The site on this target, a recombinase domain-containing protein from Alteromonadales, poses a mixed chemical problem. A helix ends in a loop, presenting long basic side chains, an amide, an aromatic ring and exposed backbone, with an alanine-rich helix nearby. An antibody must satisfy the polar groups while covering the nonpolar surface between them.

Target sequence: MNRKEQLTQHQQVLEAIKKIVKNYGRCSPPSYKQAAAALNAQQAKTTWGNEWTPQRLLRFLQRRGYSGLHGVQAELNGRPKKLR

Starting antibody Fv: VH: QVQLTESGPGLVAPSQSLSITCTVSGFSLTEYNVHWVRQPPGKGLEWLVVIYADGRTSYNSALKSRLSISKDNSKSQVFLKMNSLQTDDTAMYYCARNSEFDYWGQGTTLTVSS VL: DIELTQSPATLSVTPGDSVSLSCRASQSVNTYLHWYQQKSHESPRLLIKYATELESGIPSRFSGSGSGTDFTLSINSVETEDFGMYFCQQYYGSSSTFGGGTKLEIK

Modelled complex:
């Protein structure tokens, strides 16, 4: 997979994560286990073609500047994506 | 293909309880939320309750004392119970997937009458 | 609860007209507002999600706009299959609510 395809895939995964989090409105986001399961059900894959795990999901988000799923929810609601 | 199908008793007497089932296929209840929505004849839509993929629930506050929701993930079934039925509970009852209701069942009619 | 007020209650139009349907929230729902179409004797169908996103399989003549408290569903060049009821729905707070609906009917 070339670099352009990797960047496109990463953006598609991030949008899928945002949709999963949006389903909870202002309620607490799902657990990492539930979010990873939802991504796998959509057949979204990691860069290396693996299934999503809680640890892989958290690291993916941290590399994009989020504190985690709460950070994604915060950004969707107009708050800083890193919560303290 | 994603499907939701409601099943229920059709006709129930006032003061009795409603039990209706939403049977789903094409997705797992461990991955998607399911809501119940009702529509009285010729009227608008009323949201009732959600059960989230992780098992958490949230209820319409006006109806919370009479409603309960549960599910059996392995049977792909979501259960709605409503107690103390009155004639104004007569409606079409739908189940729907997610919070933007991307898939709806066909609905099941409940008539509450003596 | 967050109340949604839809207006007008009824729109009578000729096929080919362009129309706008209003949904106003009693308090901000951010972009957590969805639009549905319901034809006689059918389940509702999702048209627009999160205020502006067109659902897959829905014709591009449908569009949504707005955020916060004021939302609009627009239909560019109404077709005969578009007549029916239109509902808005929010799921931003702890519970969801629907608007009262707008009936789109042939003039």
């Amino acid at each position: 997979m070339n670099r352009k395809e990797q960047l496109t895939q990463h953006q598609q995964v991030l949008e899928a994560i945002k949709k999963i989090v949006k389903n909870y409105g202002r309620c607490s986001p799902p657990s990492y286990k539930q979010a990873a399961a939802a991504l796998n059900a959509q057949q979204a894959k990691t860069t290396w073609g693996n299934e999503w795990t809680p640890q892989r999901l958290l690291r993916f988000l941290q590399r994009r500047g989020y504190s985690g799923l709460h950070g994604v929810q915060a950004e969707l609601n107009g708050r800083p994506k890193k919560l303290r | 293909q994603v499907q939701l199908t409601e099943s229920g008793p059709g006709l129930v007497a006032p003061s009795q309880s409603l039990s209706i089932t939403c049977t789903v296929s094409g997705f797992s209840l461990t991955e998607y939320n399911v809501h119940w929505v009702r529509q009285p004849p010729g009227k608008g839509l009323e949201w009732l309750v959600v059960i989230y993929a992780d098992g958490r629930t949230s209820y319409n506050s006006a109806l919370k004392s009479r409603l309960s929701i549960s599910k059996d993930n392995s049977k792909s079934q979501v259960f709605l119970k409503m107690n103390s039925l009155q004639t104004d509970d007569t409606a079409m009852y739908y189940c729907a997937r997610n919070s933007e209701f991307d898939y709806w069942g066909q609905g099941t009619t409940l008539t509450v009458s003596s | 609860d967050i109340e949604l007020t839809q207006s007008p209650a009824t729109l009578s139009v000729t096929p080919g007209d362009s129309v706008s349907l209003s949904c106003r929230a009693s308090q901000s729902v951010n972009t957590y507002l969805h639009w549905y179409q319901q034809k006689s004797h059918e389940s509702p169908r999702l048209l627009i999600k999160y205020a502006t996103e067109l659902e897959s399989g829905i014709p591009s003549r449908f569009s949504g706009s707005g955020s916060g408290t004021d939302f609009t569903l627009s239909i560019n060049s109404v077709e005969t299959e578009d007549f029916g009821m239109y509902f808005c729905q929010q799921y931003y707070g702890s519970s969801s609510t629907f608007g009262g609906g707008t009936k789109l009917e042939i003039k």

Residues are numbered sequentially along each chain, and those not marked heavy or light belong to the target. Every structure and binding effect described here is computed, not measured.

Round 1 combines heavy Y52K with light Y92Q. Heavy Tyr52, in CDR-H2, rests against Tyr24, while light Tyr92, in CDR-L3, lies against Arg26 and shares a backbone hydrogen bond with it. Predicted binding is reduced, and no reliable pose emerges. Losing aromatic surface is a plausible cause, though the two mutations cannot be separated.

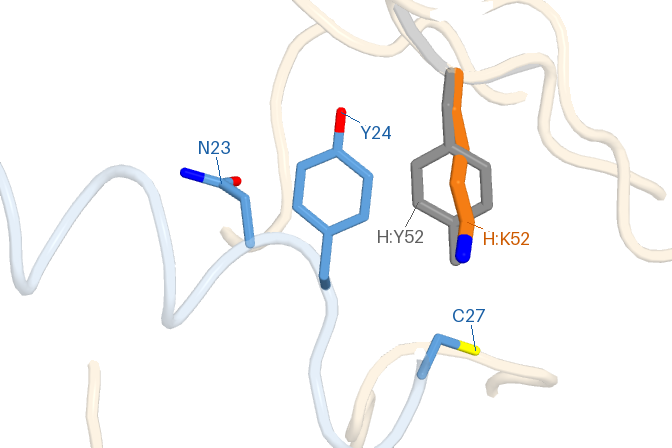
Heavy Y52K overlaid on the earlier pose near Asn23, Tyr24 and Cys27, with the old side chain gray, the new one orange and target residues blue. Dashes in these pictures mark polar contacts in a single prediction; the description keeps to bonds found in a majority of the models.

Round 2 tries heavy Y52W alone, enlarging the ring that meets Tyr24. It scores below the starting design. The pose is uncertain, so no contacts explain why.

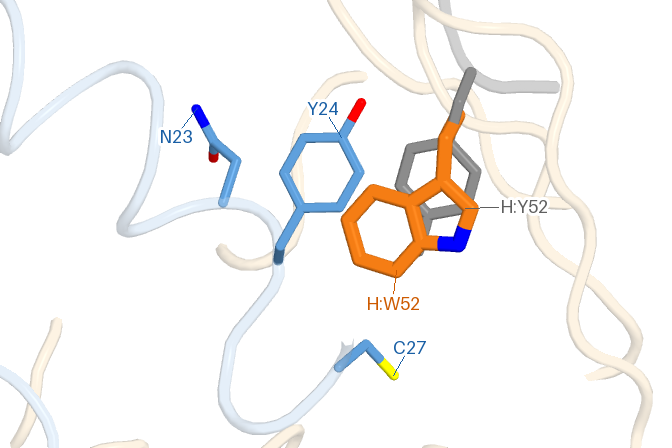
Heavy Y52W beside Asn23, Tyr24 and Cys27.

Round 3 makes heavy E31I in CDR-H1, where the glutamate touches Ala37 and Ala41. The mutation is expected to enhance affinity, and the variant becomes the running best. The isoleucine settles against Ala38. Alanine methyl groups offer a carboxylate no partner, so a hydrocarbon side chain probably suits them better.

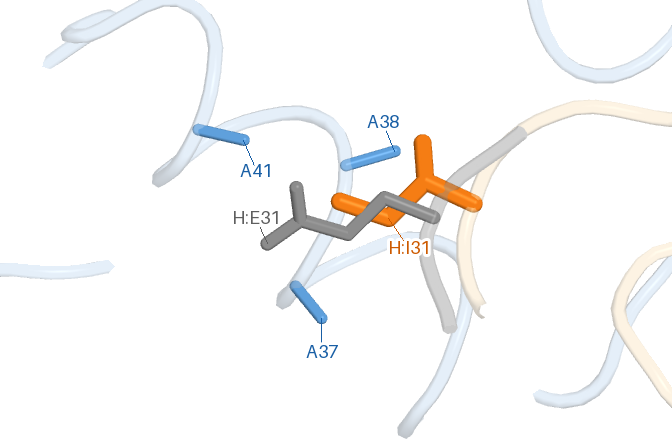
Heavy E31I with Ala37, Ala38 and Ala41.

Round 4 pairs heavy N33W with light Y91R. Heavy Asn33 hydrogen-bonds to the backbone of Asn23, and light Tyr91 grazes Asn23 and Gly25. The pair scores below the running best. The tryptophan contacts Asn23 and Tyr24 without that bond, and the arginine only brushes Gly25. Heavy Glu100 gains a hydrogen bond to Asn23, while heavy Asn98 loses its packing there. Trading a backbone bond for bulk may be costly, as may adding charge near a basic loop.

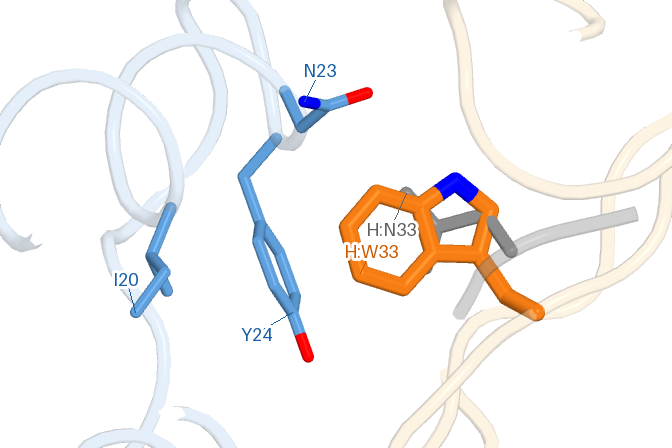
Heavy N33W near Ile20, Asn23 and Tyr24.

Round 5 tests heavy F101L, at a CDR-H3 position with no lasting target contact. Predicted binding is essentially unchanged, and the running best stands. Leucine does not engage the target either, which likely explains the indifference.

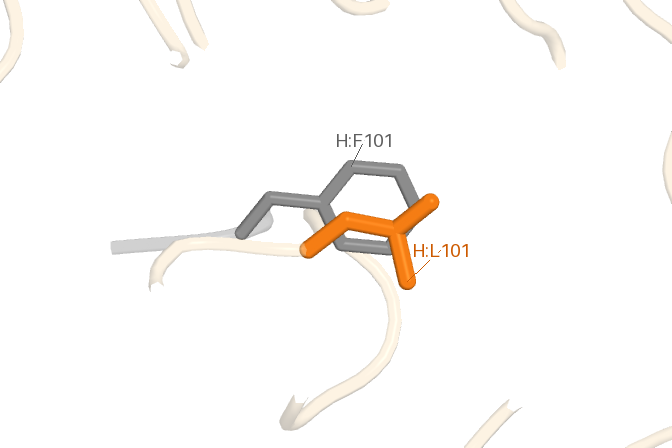
Heavy F101L, with no target residue close enough to draw.

Round 6 joins heavy Y52A to light Y32F. Heavy Tyr52 meets Tyr24; light Tyr32, in CDR-L1, lies against Lys22, Gly25 and Asn77 and hydrogen-bonds to the last. Predicted binding is sharply reduced, with no dependable pose. Alanine removes a ring and phenylalanine a hydrogen-bonding hydroxyl, and either loss could matter.

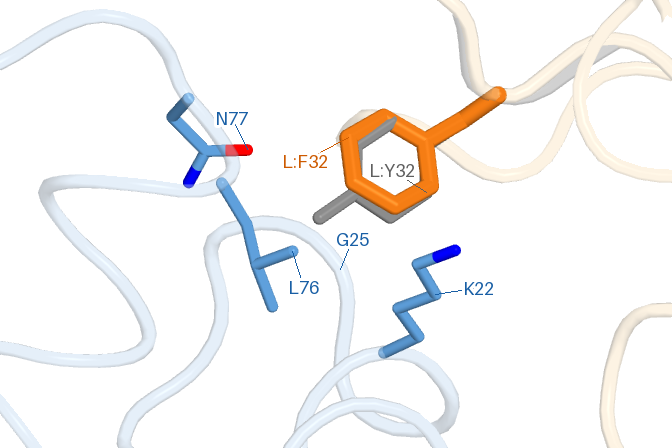
Light Y32F overlaid on the earlier pose, with Lys22, Gly25, Leu76 and Asn77.

Round 7 brings light Y50R and light S94T. Light Tyr50, in CDR-L2, leans on Lys22, whereas light Ser94 just reaches Cys27. The variant scores far below the running best and cannot be placed with confidence. Arginine beside Lys22 could be repelled, although the threonine may contribute too.

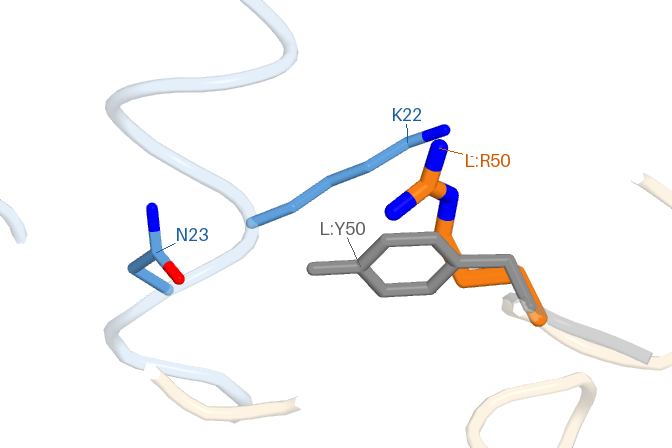
Light Y50R overlaid on the earlier pose beside Lys22 and Asn23.

Round 8 combines heavy Y52W with heavy E100Y. Heavy Tyr52 contacts Tyr24, and heavy Glu100, in CDR-H3, skims Asn23. Predicted binding is improved, and both mutations join the running best. The tryptophan covers Asn23 and Tyr24, while the new tyrosine still only skims Asn23.

Neighbours adjust as well. Heavy Asn33 moves its hydrogen bond from the backbone of Asn23 to the side chain, heavy Ser99 adds a bond to that residue, and heavy Ile31 reaches Ala37. Heavy Arg56 stops packing on Tyr24, and heavy Asn98 on Asn23. Since the same tryptophan scores poorly in round 2, its value seems to depend on context, perhaps heavy Tyr100, heavy Ile31 or both.

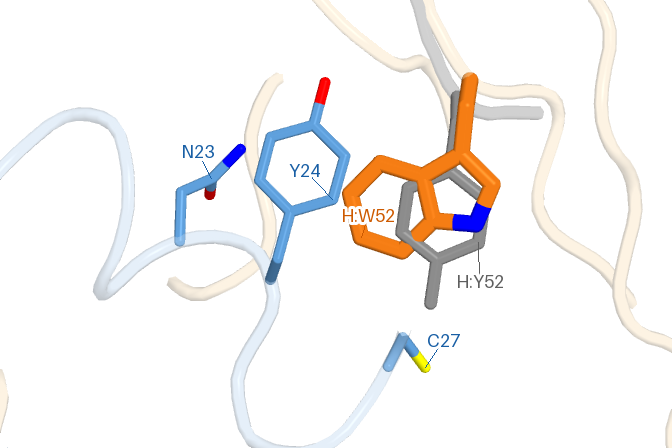
Heavy Y52W with Asn23, Tyr24 and Cys27.

Round 9 makes light Y32W, replacing the tyrosine that touches Lys22 and Gly25 and hydrogen-bonds to Asn77. This is expected to reduce affinity greatly. Tryptophan keeps the packing and even reaches Arg26, but the hydrogen bond disappears. Extra surface apparently cannot replace a well-placed hydroxyl, a reading consistent with round 6.

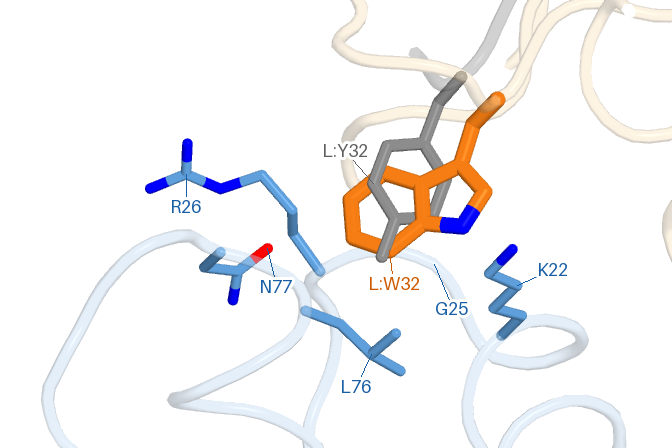
Light Y32W among Lys22, Gly25, Arg26, Leu76 and Asn77.

Round 10 introduces heavy N33R and heavy R56K. Heavy Asn33 hydrogen-bonds to Asn23, and heavy Arg56 lies against Ser28 and bonds to its backbone. Predicted binding falls steeply, and the pose becomes uncertain. Arginine may be too long for the space by Asn23, while lysine keeps the charge of heavy Arg56 but lacks its flat array of hydrogen-bond donors.

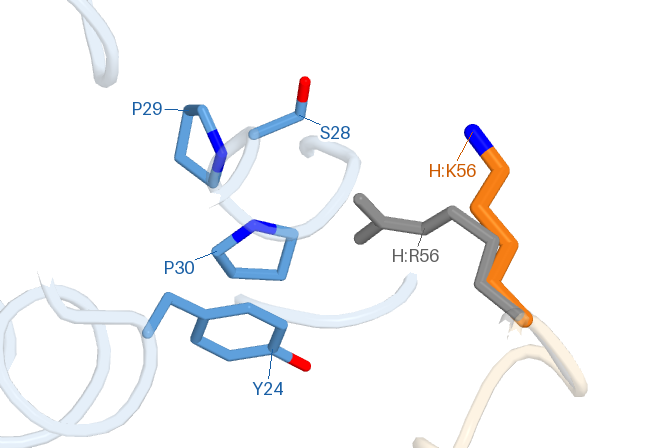
Heavy R56K overlaid on the earlier pose near Tyr24, Ser28, Pro29 and Pro30.

Round 11 alters CDR-H3 with heavy N98H and heavy S99T. Heavy Asn98 has only marginal contact with Asn23, but heavy Ser99 grips it through backbone and side-chain hydrogen bonds. The result scores well below the running best, without a trustworthy pose. Both replacements are larger and may crowd this close polar fit.

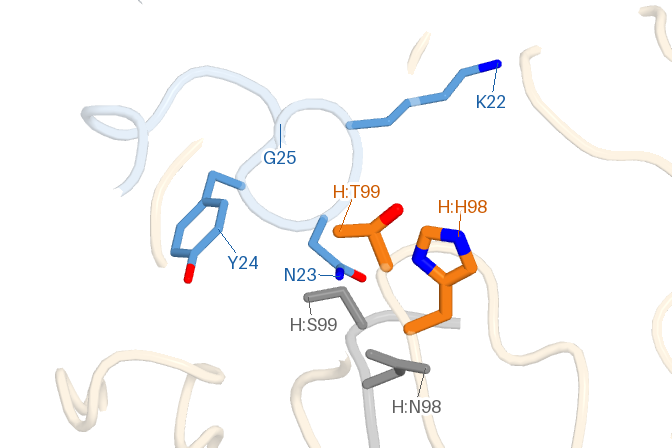
Heavy S99T and N98H near Lys22, Asn23, Tyr24 and Gly25.

Round 12 couples the reversion heavy W52Y with light N30D. Heavy Trp52 covers Asn23 and Tyr24, and light Asn30 grazes Leu76 and Asn77. Predicted binding is strongly reduced, and no firm pose is found. Tyrosine serves in earlier designs, so either the altered surroundings now favor tryptophan or the new negative charge is poorly accommodated.

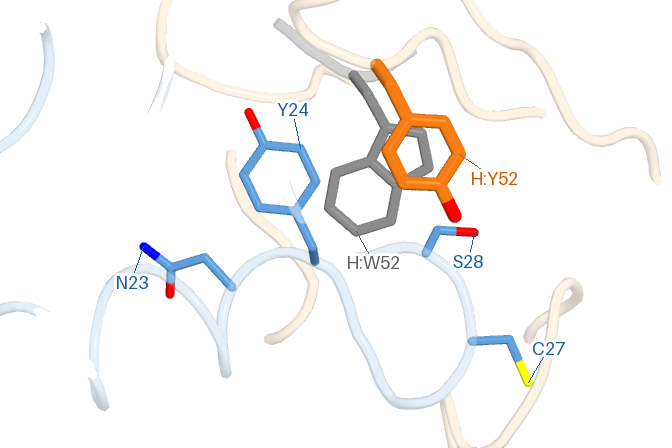
Heavy W52Y beside Asn23, Tyr24, Cys27 and Ser28.

Round 13 tests light T31P, where the threonine brushes Lys22. A large loss of affinity is predicted, with no reliable pose. So slight a contact hardly explains this, but proline restricts the backbone and could displace the adjacent light Tyr32.

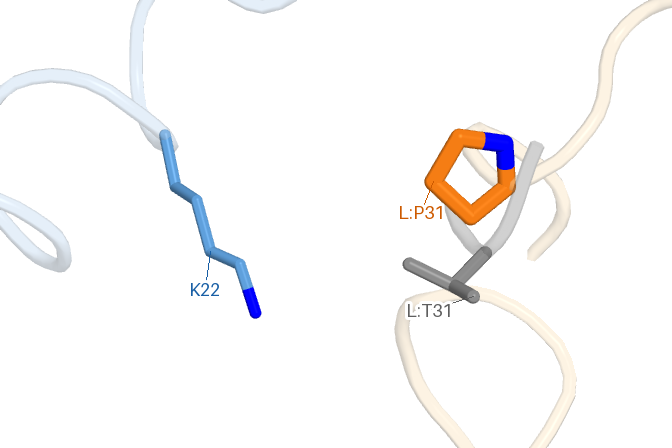
Light T31P near Lys22.

Round 14 makes heavy Y32T and light G93I. Heavy Tyr32 has no persistent target contact, and light Gly93 scarcely reaches Cys27. The pair scores above the running best and is carried forward. The isoleucine lies against Arg26, heavy Trp52 gains contact with Cys27, and the threonine stays clear of the target. Covering the hydrocarbon stem of Arg26 is a plausible benefit, but an indirect effect of the threonine cannot be excluded.

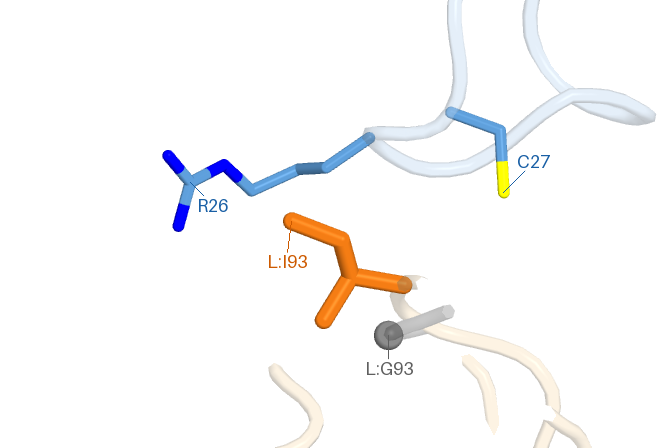
Light G93I with Arg26 and Cys27.

Round 15 combines heavy N33T with light Y50N, changing the hydrogen-bond partner of Asn23 and the ring against Lys22. These mutations are expected to reduce affinity substantially, and the pose is unresolved. Threonine may fall short of Asn23, and asparagine offers the lysine much less surface than a ring does.

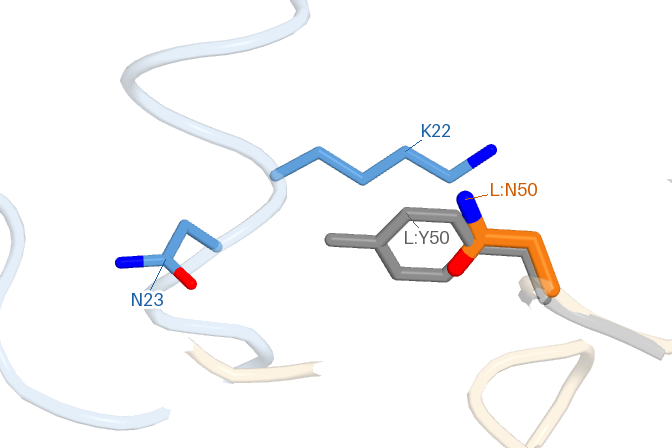
Light Y50N overlaid on the earlier pose near Lys22 and Asn23.

The best design overall comes from round 14 and carries heavy E31I, Y32T, Y52W and E100Y with light G93I. It scores far above the start and has a confidently predicted interface.

Final antibody Fv: VH: QVQLTESGPGLVAPSQSLSITCTVSGFSLTITNVHWVRQPPGKGLEWLVVIWADGRTSYNSALKSRLSISKDNSKSQVFLKMNSLQTDDTAMYYCARNSYFDYWGQGTTLTVSS VL: DIELTQSPATLSVTPGDSVSLSCRASQSVNTYLHWYQQKSHESPRLLIKYATELESGIPSRFSGSGSGTDFTLSINSVETEDFGMYFCQQYYISSSTFGGGTKLEIK

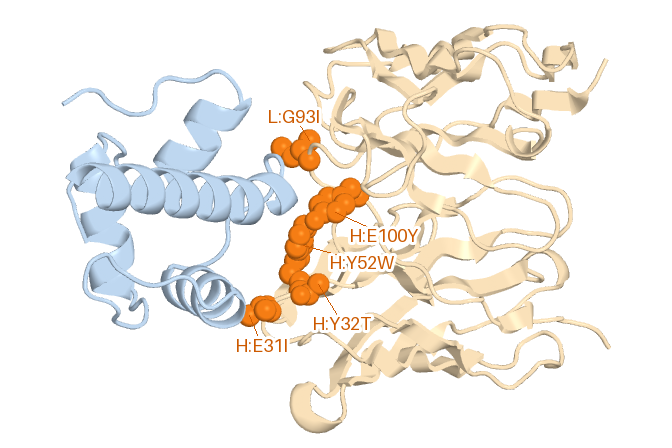
The final complex, with the target pale blue, the antibody pale orange and side chains that differ from the start as orange spheres.

The predictions favor a compact polar centre surrounded by rings and hydrocarbon. Asn23 is held by small hydrogen-bonding residues, heavy Asn33 and heavy Ser99, and heavy Arg56 bonds to the backbone of Ser28 and Pro29. Tyr24 and Cys27 take an aromatic at heavy 52, with tryptophan favored in the company of heavy Tyr100 and Ile31. That isoleucine supplies the nonpolar surface that suits Ala37 and Ala38.

On the light chain, Lys22 is met by Tyr32, Tyr50 and a salt bridge from Glu53, and the hydroxyl of light Tyr32 appears important for Asn77. Light Tyr92 and Ile93 cover Arg26, with a backbone hydrogen bond from the tyrosine, and light Tyr91 meets Cys27. The predictions argue against tryptophan at light 32 and proline at light 31. More tentatively, because those mutations come in pairs, they also disfavor removing interface rings, enlarging the partners of Asn23 and adding positive charge near Lys22.